# A nanobody against a bacterial endonuclease

Target, a bacterial endonuclease or one domain of it: MNKYYVYIMASLSGTLYTGVTDDLERRVFEHQSKLIPGFSSKYNTTRLVYYEETGDVKEAINREKQIKS

Starting nanobody: QVQLQESGGGLVQAGGSLRLSCAASGRGVSSAPLGWFRQAPGKEREFVATVSWSGGTPVYADFVKGRFTLSRDNAKNMVYLQMNSLKPEDTAVYYCGAIGGDDDGSPSGLTIYWGQGTQVTVSS

The site combined target strands (I8, L16, T18, V49 to Y51) with helices (F39, Y43, R63, I67, K68). The binder's CDR2 lay along V49 to Y51, CDR1 reached R63, and CDR3 covered the largely hydrophobic surface around L16 and I67. Numbering is sequential along each chain, not an antibody scheme.

All structures and binding effects here were computed; none was measured. Each mutant was made from the incumbent, the best design up to that point.

## CDR3 and the target helices

In G101A+S108R+G109L, G101 had shared a backbone hydrogen bond with target I67, S108 had bonded to target L16's backbone and touched F39, and G109 had grazed target K68. Predicted affinity was far lower than the incumbent's. No reliable pose emerged; three enlargements may have crowded the loop.

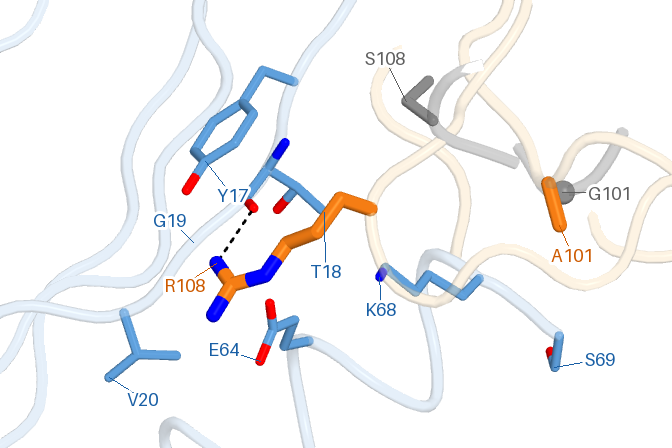
S108R and G101A near target T18, K68 and S69, with old side chains gray, new ones orange and target residues blue. Each close-up shows one of several predicted models, with close polar atoms joined by dashes; the description keeps to bonds found in a majority of the models.

P107S+L110K replaced a proline resting on target F39 and Y43 and a leucine set among target L16, T18, I67 and K68. It made the nanobody a much poorer predicted binder. Its placement was uncertain, but polar side chains plausibly suited these greasy surfaces badly.

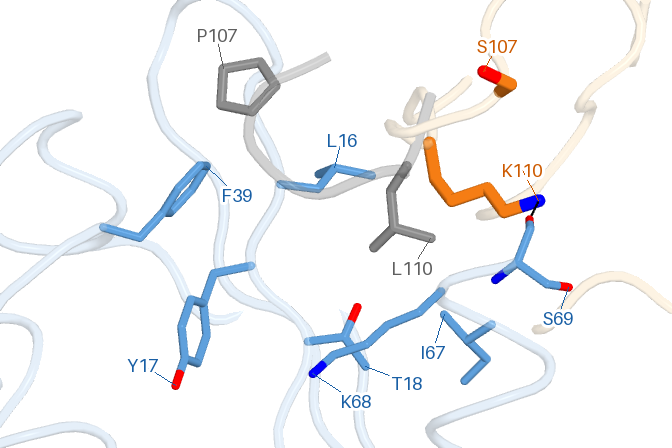
L110K and P107S with target L16, T18, F39 and I67.

For S52K+G100A+T111R, S52 had touched and hydrogen-bonded to target Y50, while G100 and T111 had brushed target I67 and L16. Modelled binding deteriorated. With no dependable structure, one guess was that lysine lacked room beside Y50.

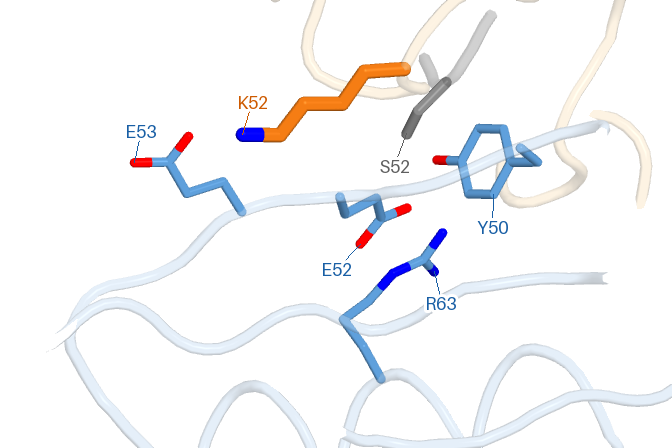
S52K with target Y50, E52, E53 and R63.

S52L+G100H+S108K+L110F altered the binder's contacts with target Y50, I67, F39 and the L16 patch, respectively. The prediction was that it may well bind far less tightly than the incumbent. It found no clear pose, perhaps because every mutation added bulk.

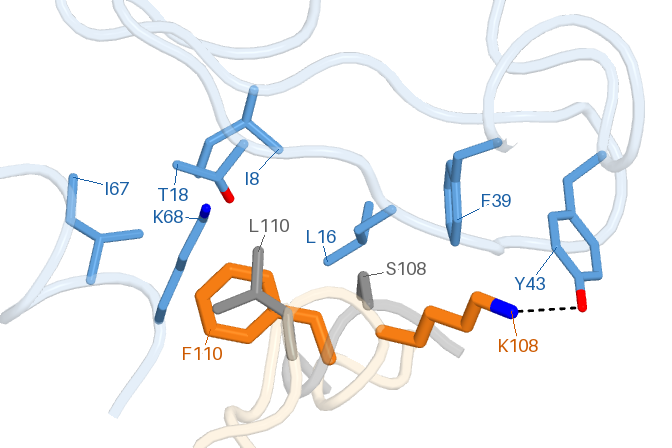
L110F and S108K with target I8, L16, F39 and I67.

G100S+G101D replaced both glycines beside target I67, including the one hydrogen-bonded to it. The computed effect was to reduce binding sharply. No trustworthy complex resulted. Glycine permits unusual backbone angles, which the bond at 101 may have required.

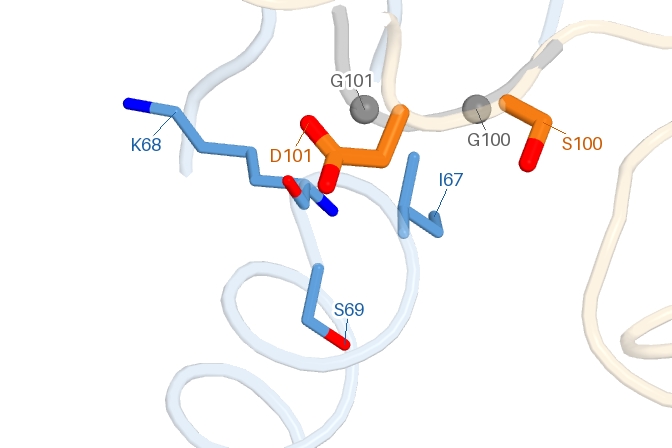
G101D and G100S with target I67, K68 and S69.

## CDR1, CDR2 and the strand around target Y50

In P33F+T50W+S54W+T57M, P33 had rested on target Y50 and I67, and T50 had touched target V49 and bonded to its backbone. S54 and T57 had skimmed target R63 and Y51. Modelled affinity appeared far lower. The pose was unresolved; large rings could have held the binder off the strand.

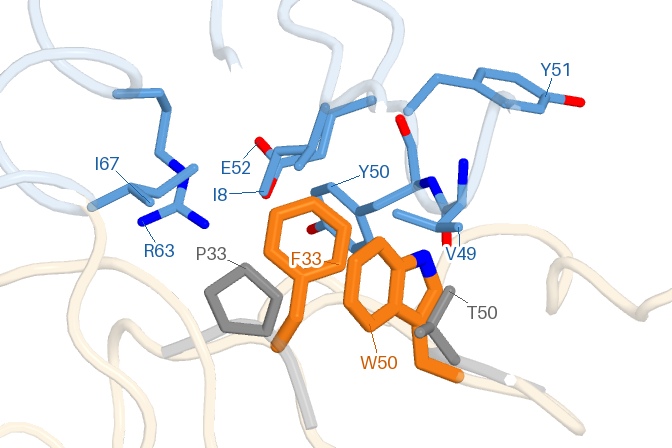
P33F and T50W, laid onto the earlier pose, with target V49, Y50 and I67.

P33Q+V59S+P107E+S108N changed P33, V59 (lying on target V49 to Y51) and the pair touching target F39. The result was a far poorer binder in the prediction. No convincing pose formed, probably because polar groups replaced several hydrophobic contacts together.

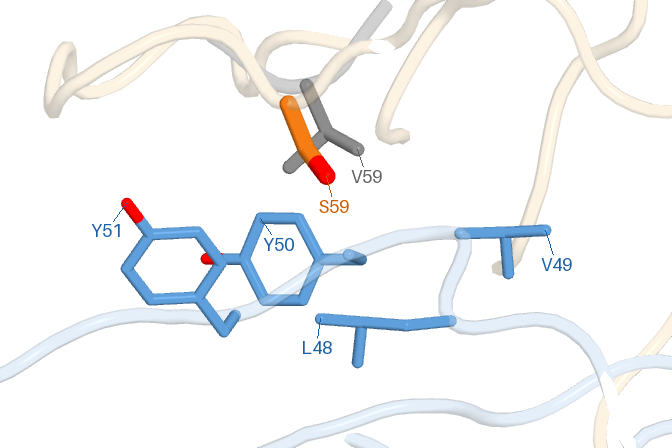
V59S with target L48, V49, Y50 and Y51.

## Positions 57, 99 and 112 on the target strands

With T57S+I112F, the old threonine had grazed target Y51 and the isoleucine had leaned on target L16. Predicted binding persisted about unchanged, and the incumbent stayed. S57 still grazed Y51, F112 added target G14, and I99 reached target L16, but S52 lost its hydrogen bond to target Y50. Gains and losses may have cancelled.

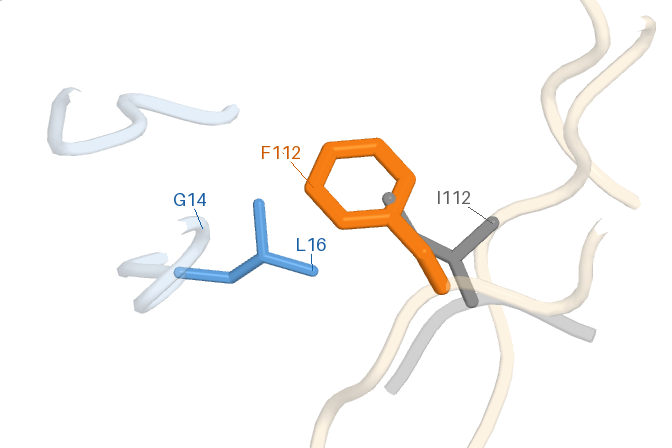
I112F with target G14 and L16.

T57W+I99F changed that same threonine and an isoleucine touching target I8. The model suggested it may well bind more tightly, and it became the incumbent. W57 lay against target Y51, while F99 spanned target I8, L16 and V49. S108 gained a backbone hydrogen bond to target K68, and L110 reached target I8. The rings probably covered hydrophobic surface that smaller residues had left open, though neither was tested alone.

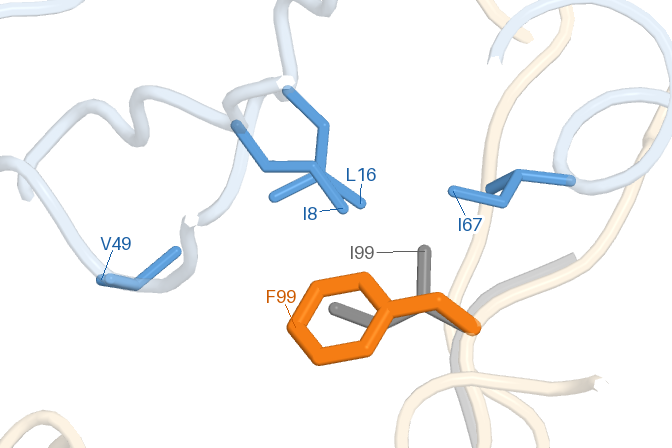
I99F with target I8, L16, V49 and I67.

In S31A+V51I+F99L+L110F, S31 had made a backbone hydrogen bond to target R63, V51 had brushed target Y50, and F99 and L110 had shared target I8 and L16. The mutations greatly reduced predicted binding. No firm pose remained; moving the ring from 99 to 110 may have spoiled the fit.

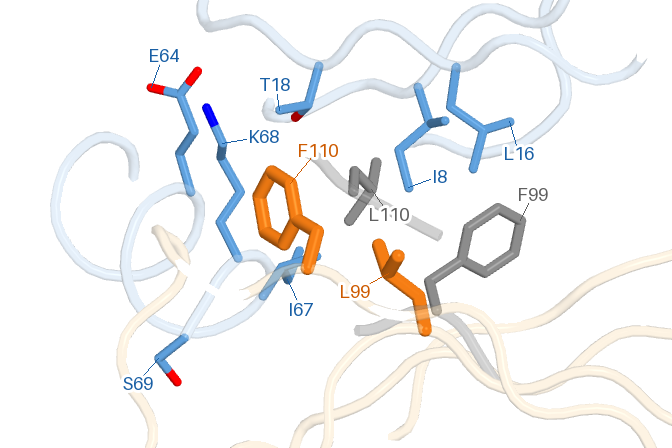
L110F and F99L, laid onto the earlier pose, with target I8, L16, T18 and I67.

S52L+F99L replaced the serine against target Y50 and the ring over target I8, L16 and V49. Computed affinity seemed far below the incumbent's. Without a credible structure, crowding at 52 and lost coverage at 99 were both plausible.

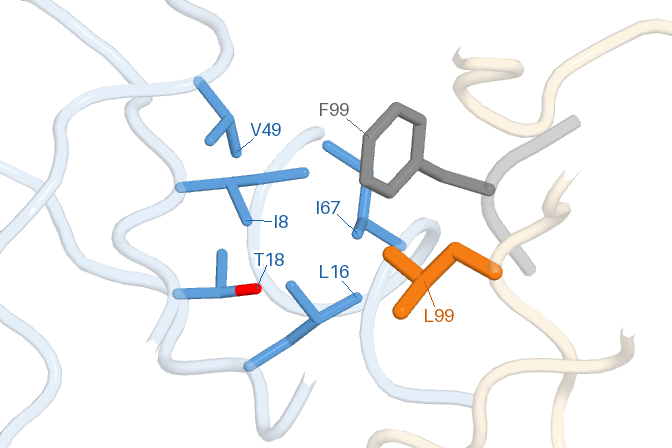
F99L with target I8, L16 and V49.

S52T+F99N+T111L revisited both positions, along with the threonine skimming target L16. It made a much weaker predicted binder, with no settled pose. Asparagine's polar amide was probably a poor partner for an aliphatic patch.

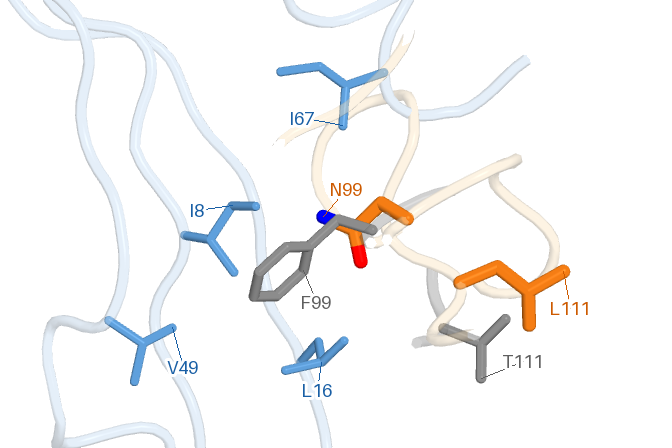
F99N and T111L, laid onto the earlier pose, with target I8, L16 and V49.

## CDR1, position 59 and the CDR3 loop

For S31T+P33A+S108H, S31 had bonded to target R63, P33 had touched target Y50 and I67, and S108 had met target L16, F39 and K68. Modelled binding deteriorated severely. The complex was uncertain, but histidine, like earlier replacements at 108, may have been too large.

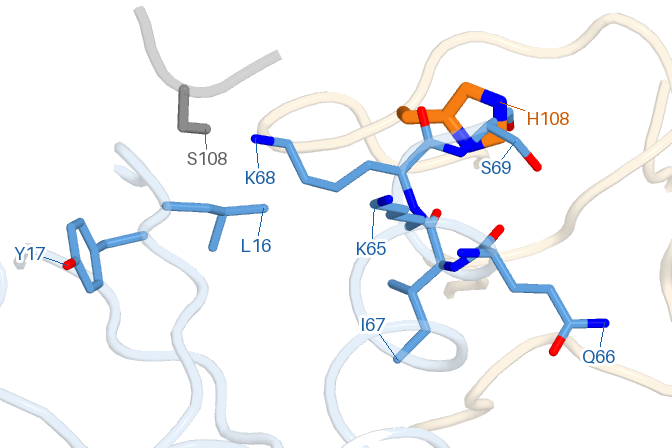
S108H, laid onto the earlier pose, with target L16, I67 and K68.

P58T+V59L+S108G changed a proline with no steady contact, the valine on target V49 to Y51, and that same serine. By prediction it may well bind more tightly, and it took over as incumbent. T58 made a backbone hydrogen bond to target Y51, L59 extended to target L48, and W57 bonded to target E53's backbone. G108 kept only the backbone bond to target K68. A closer fit along the strand may have outweighed the serine's lost contacts.

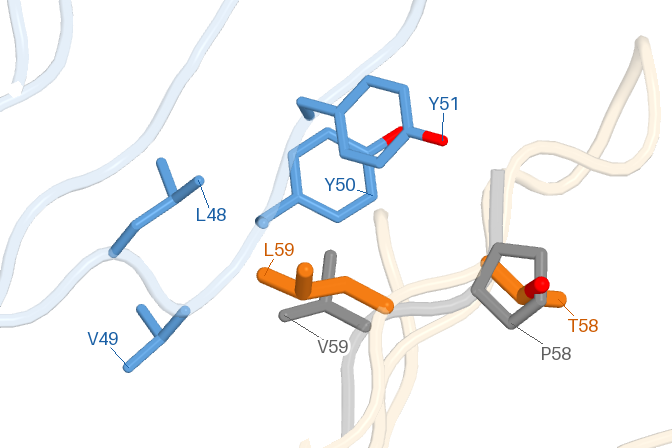
V59L and P58T with target L48, V49, Y50 and Y51.

In S31Y+P33V+L59R+G109A, S31 had contacted target R63 and Q66, P33 target Y50 and I67, and L59 target L48 to Y51; G109 had grazed target K68. The predicted effect was a steep reduction in binding. No pose was dependable, though arginine's charge seemed ill suited to leucine's hydrophobic seat.

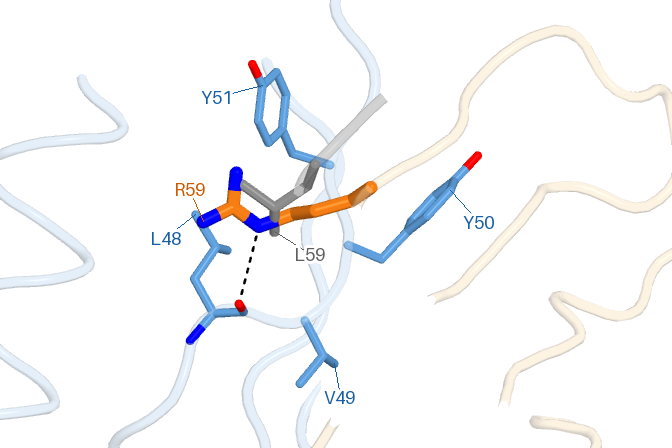
L59R with target L48, V49, Y50 and Y51.

L59M+I112F replaced that leucine and the isoleucine on target L16. Affinity appeared far lower in the model, which gave no clear pose. I112F had been tolerated earlier, so suspicion fell on the more flexible methionine, although the background had also changed.

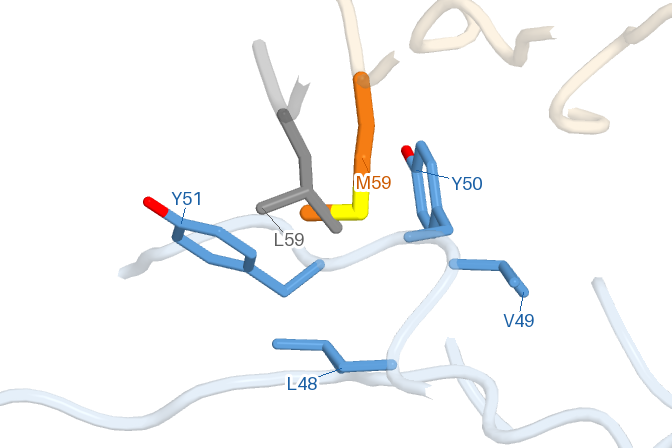
L59M with target L48, V49, Y50 and Y51.

## CDR1 and CDR3 around target I67

S31T+P33G+L110I changed the serine at target R63 and Q66, the proline on target Y50 and I67, and the leucine among target I8, L16, T18, I67 and K68. It yielded a far poorer predicted binder. The binder could not be placed reliably, and the old contacts did not single out a cause.

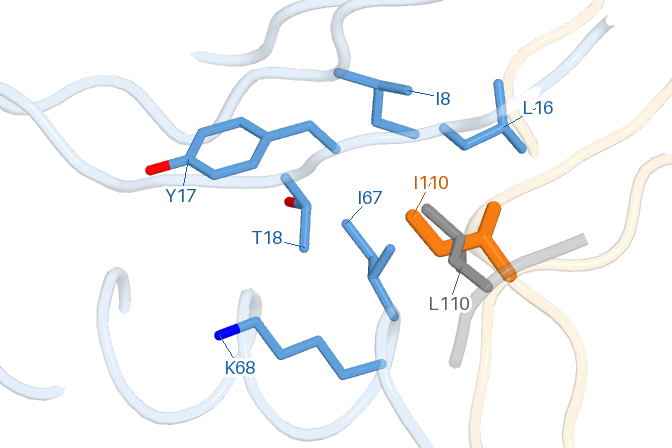
L110I with target I8, L16, T18, I67 and K68.

S31T+G100L+D103G+L110I repeated two of those mutations and also replaced G100, which grazed target I67, and D103, which had no steady contact. Computed binding improved, making this the incumbent. T31 kept the bond to target R63 but left Q66, I110 lost target T18, L100 only grazed I67, and G103 made no steady contact. T58 and G108 lost their backbone bonds to the target. The contacts did not explain the gain; altered loop shape or the removed charge might.

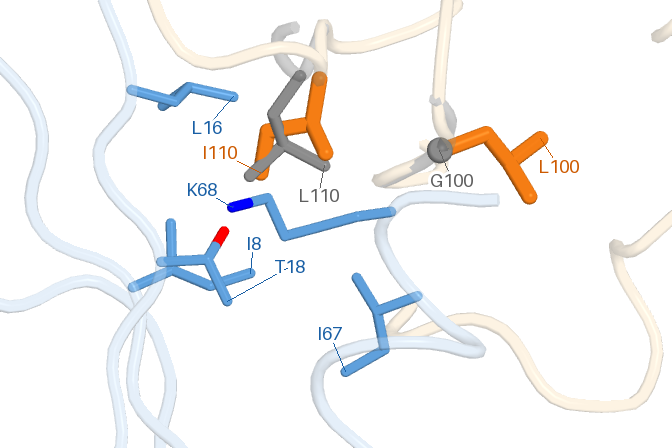
L110I and G100L with target I8, L16, I67 and K68.

P33G+S54T+G56S replaced the proline on target Y50 and I67 and two residues without steady contacts. The prediction was that it may well bind about as tightly as the incumbent, which stayed. G33 merely brushed target Y50, and T54 and S56 remained unengaged. Binder T50 lost target Y50, but F99 gained it, while binder W53 made a backbone hydrogen bond to it and touched target R63. Neighbours apparently compensated for the proline.

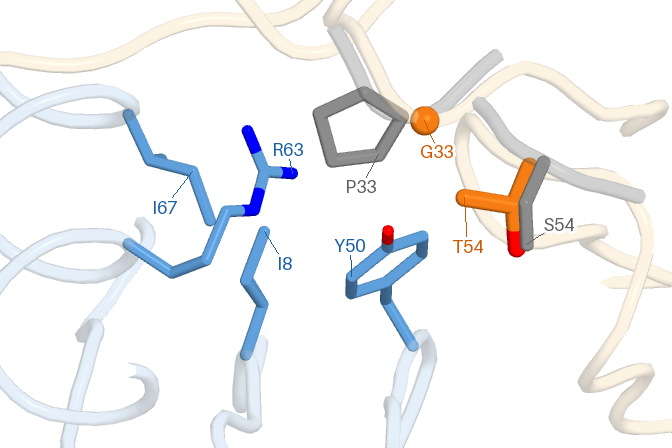
P33G and S54T with target Y50, R63 and I67.

## What the target wants

The best design carried S31T+T57W+P58T+V59L+I99F+G100L+D103G+S108G+L110I. It was predicted to bind far better than the start, with moderate confidence in its interface.

Its sequence: QVQLQESGGGLVQAGGSLRLSCAASGRGVSTAPLGWFRQAPGKEREFVATVSWSGGWTLYADFVKGRFTLSRDNAKNMVYLQMNSLKPEDTAVYYCGAFLGDGDGSPGGITIYWGQGTQVTVSS

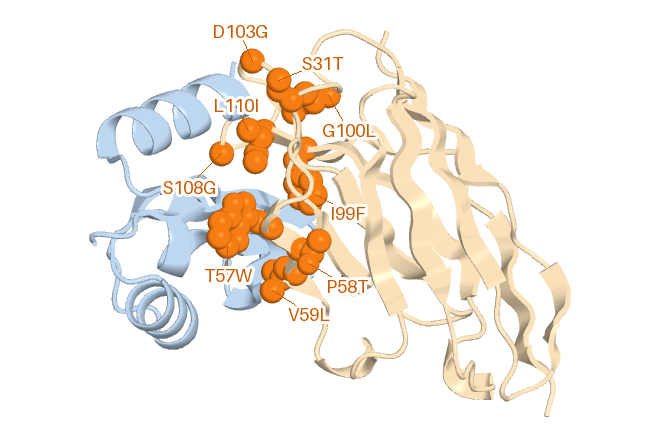
The final complex, with the target pale blue, the binder pale orange and side chains differing from the start as orange spheres.

Mutations always came in groups, so single-position preferences remain inferences. Along target L48 to E53, the predictions favored a large aromatic at binder 57, leucine at 59, a backbone-bonding threonine at 50 and a small serine at 52, with framework F47 against target V49. Over target I8, L16 and I67, they favored phenylalanine at 99 and branched aliphatic residues at 110 and 112, although 112 once tolerated a ring.

Against the helices, the favored designs kept P107 on target F39 and Y43, and backbone hydrogen bonds from binder 31 to target R63 and from G101 to target I67. Position 108 did best small, as serine or glycine. Binder P33 bridged target Y50 and I67 but was dispensable in one setting.

The predictions argued against enlarging 52, 101, 108 or 109, putting a ring at 110, shrinking F99, or placing polar or charged side chains at 59, 99, 107 or 110.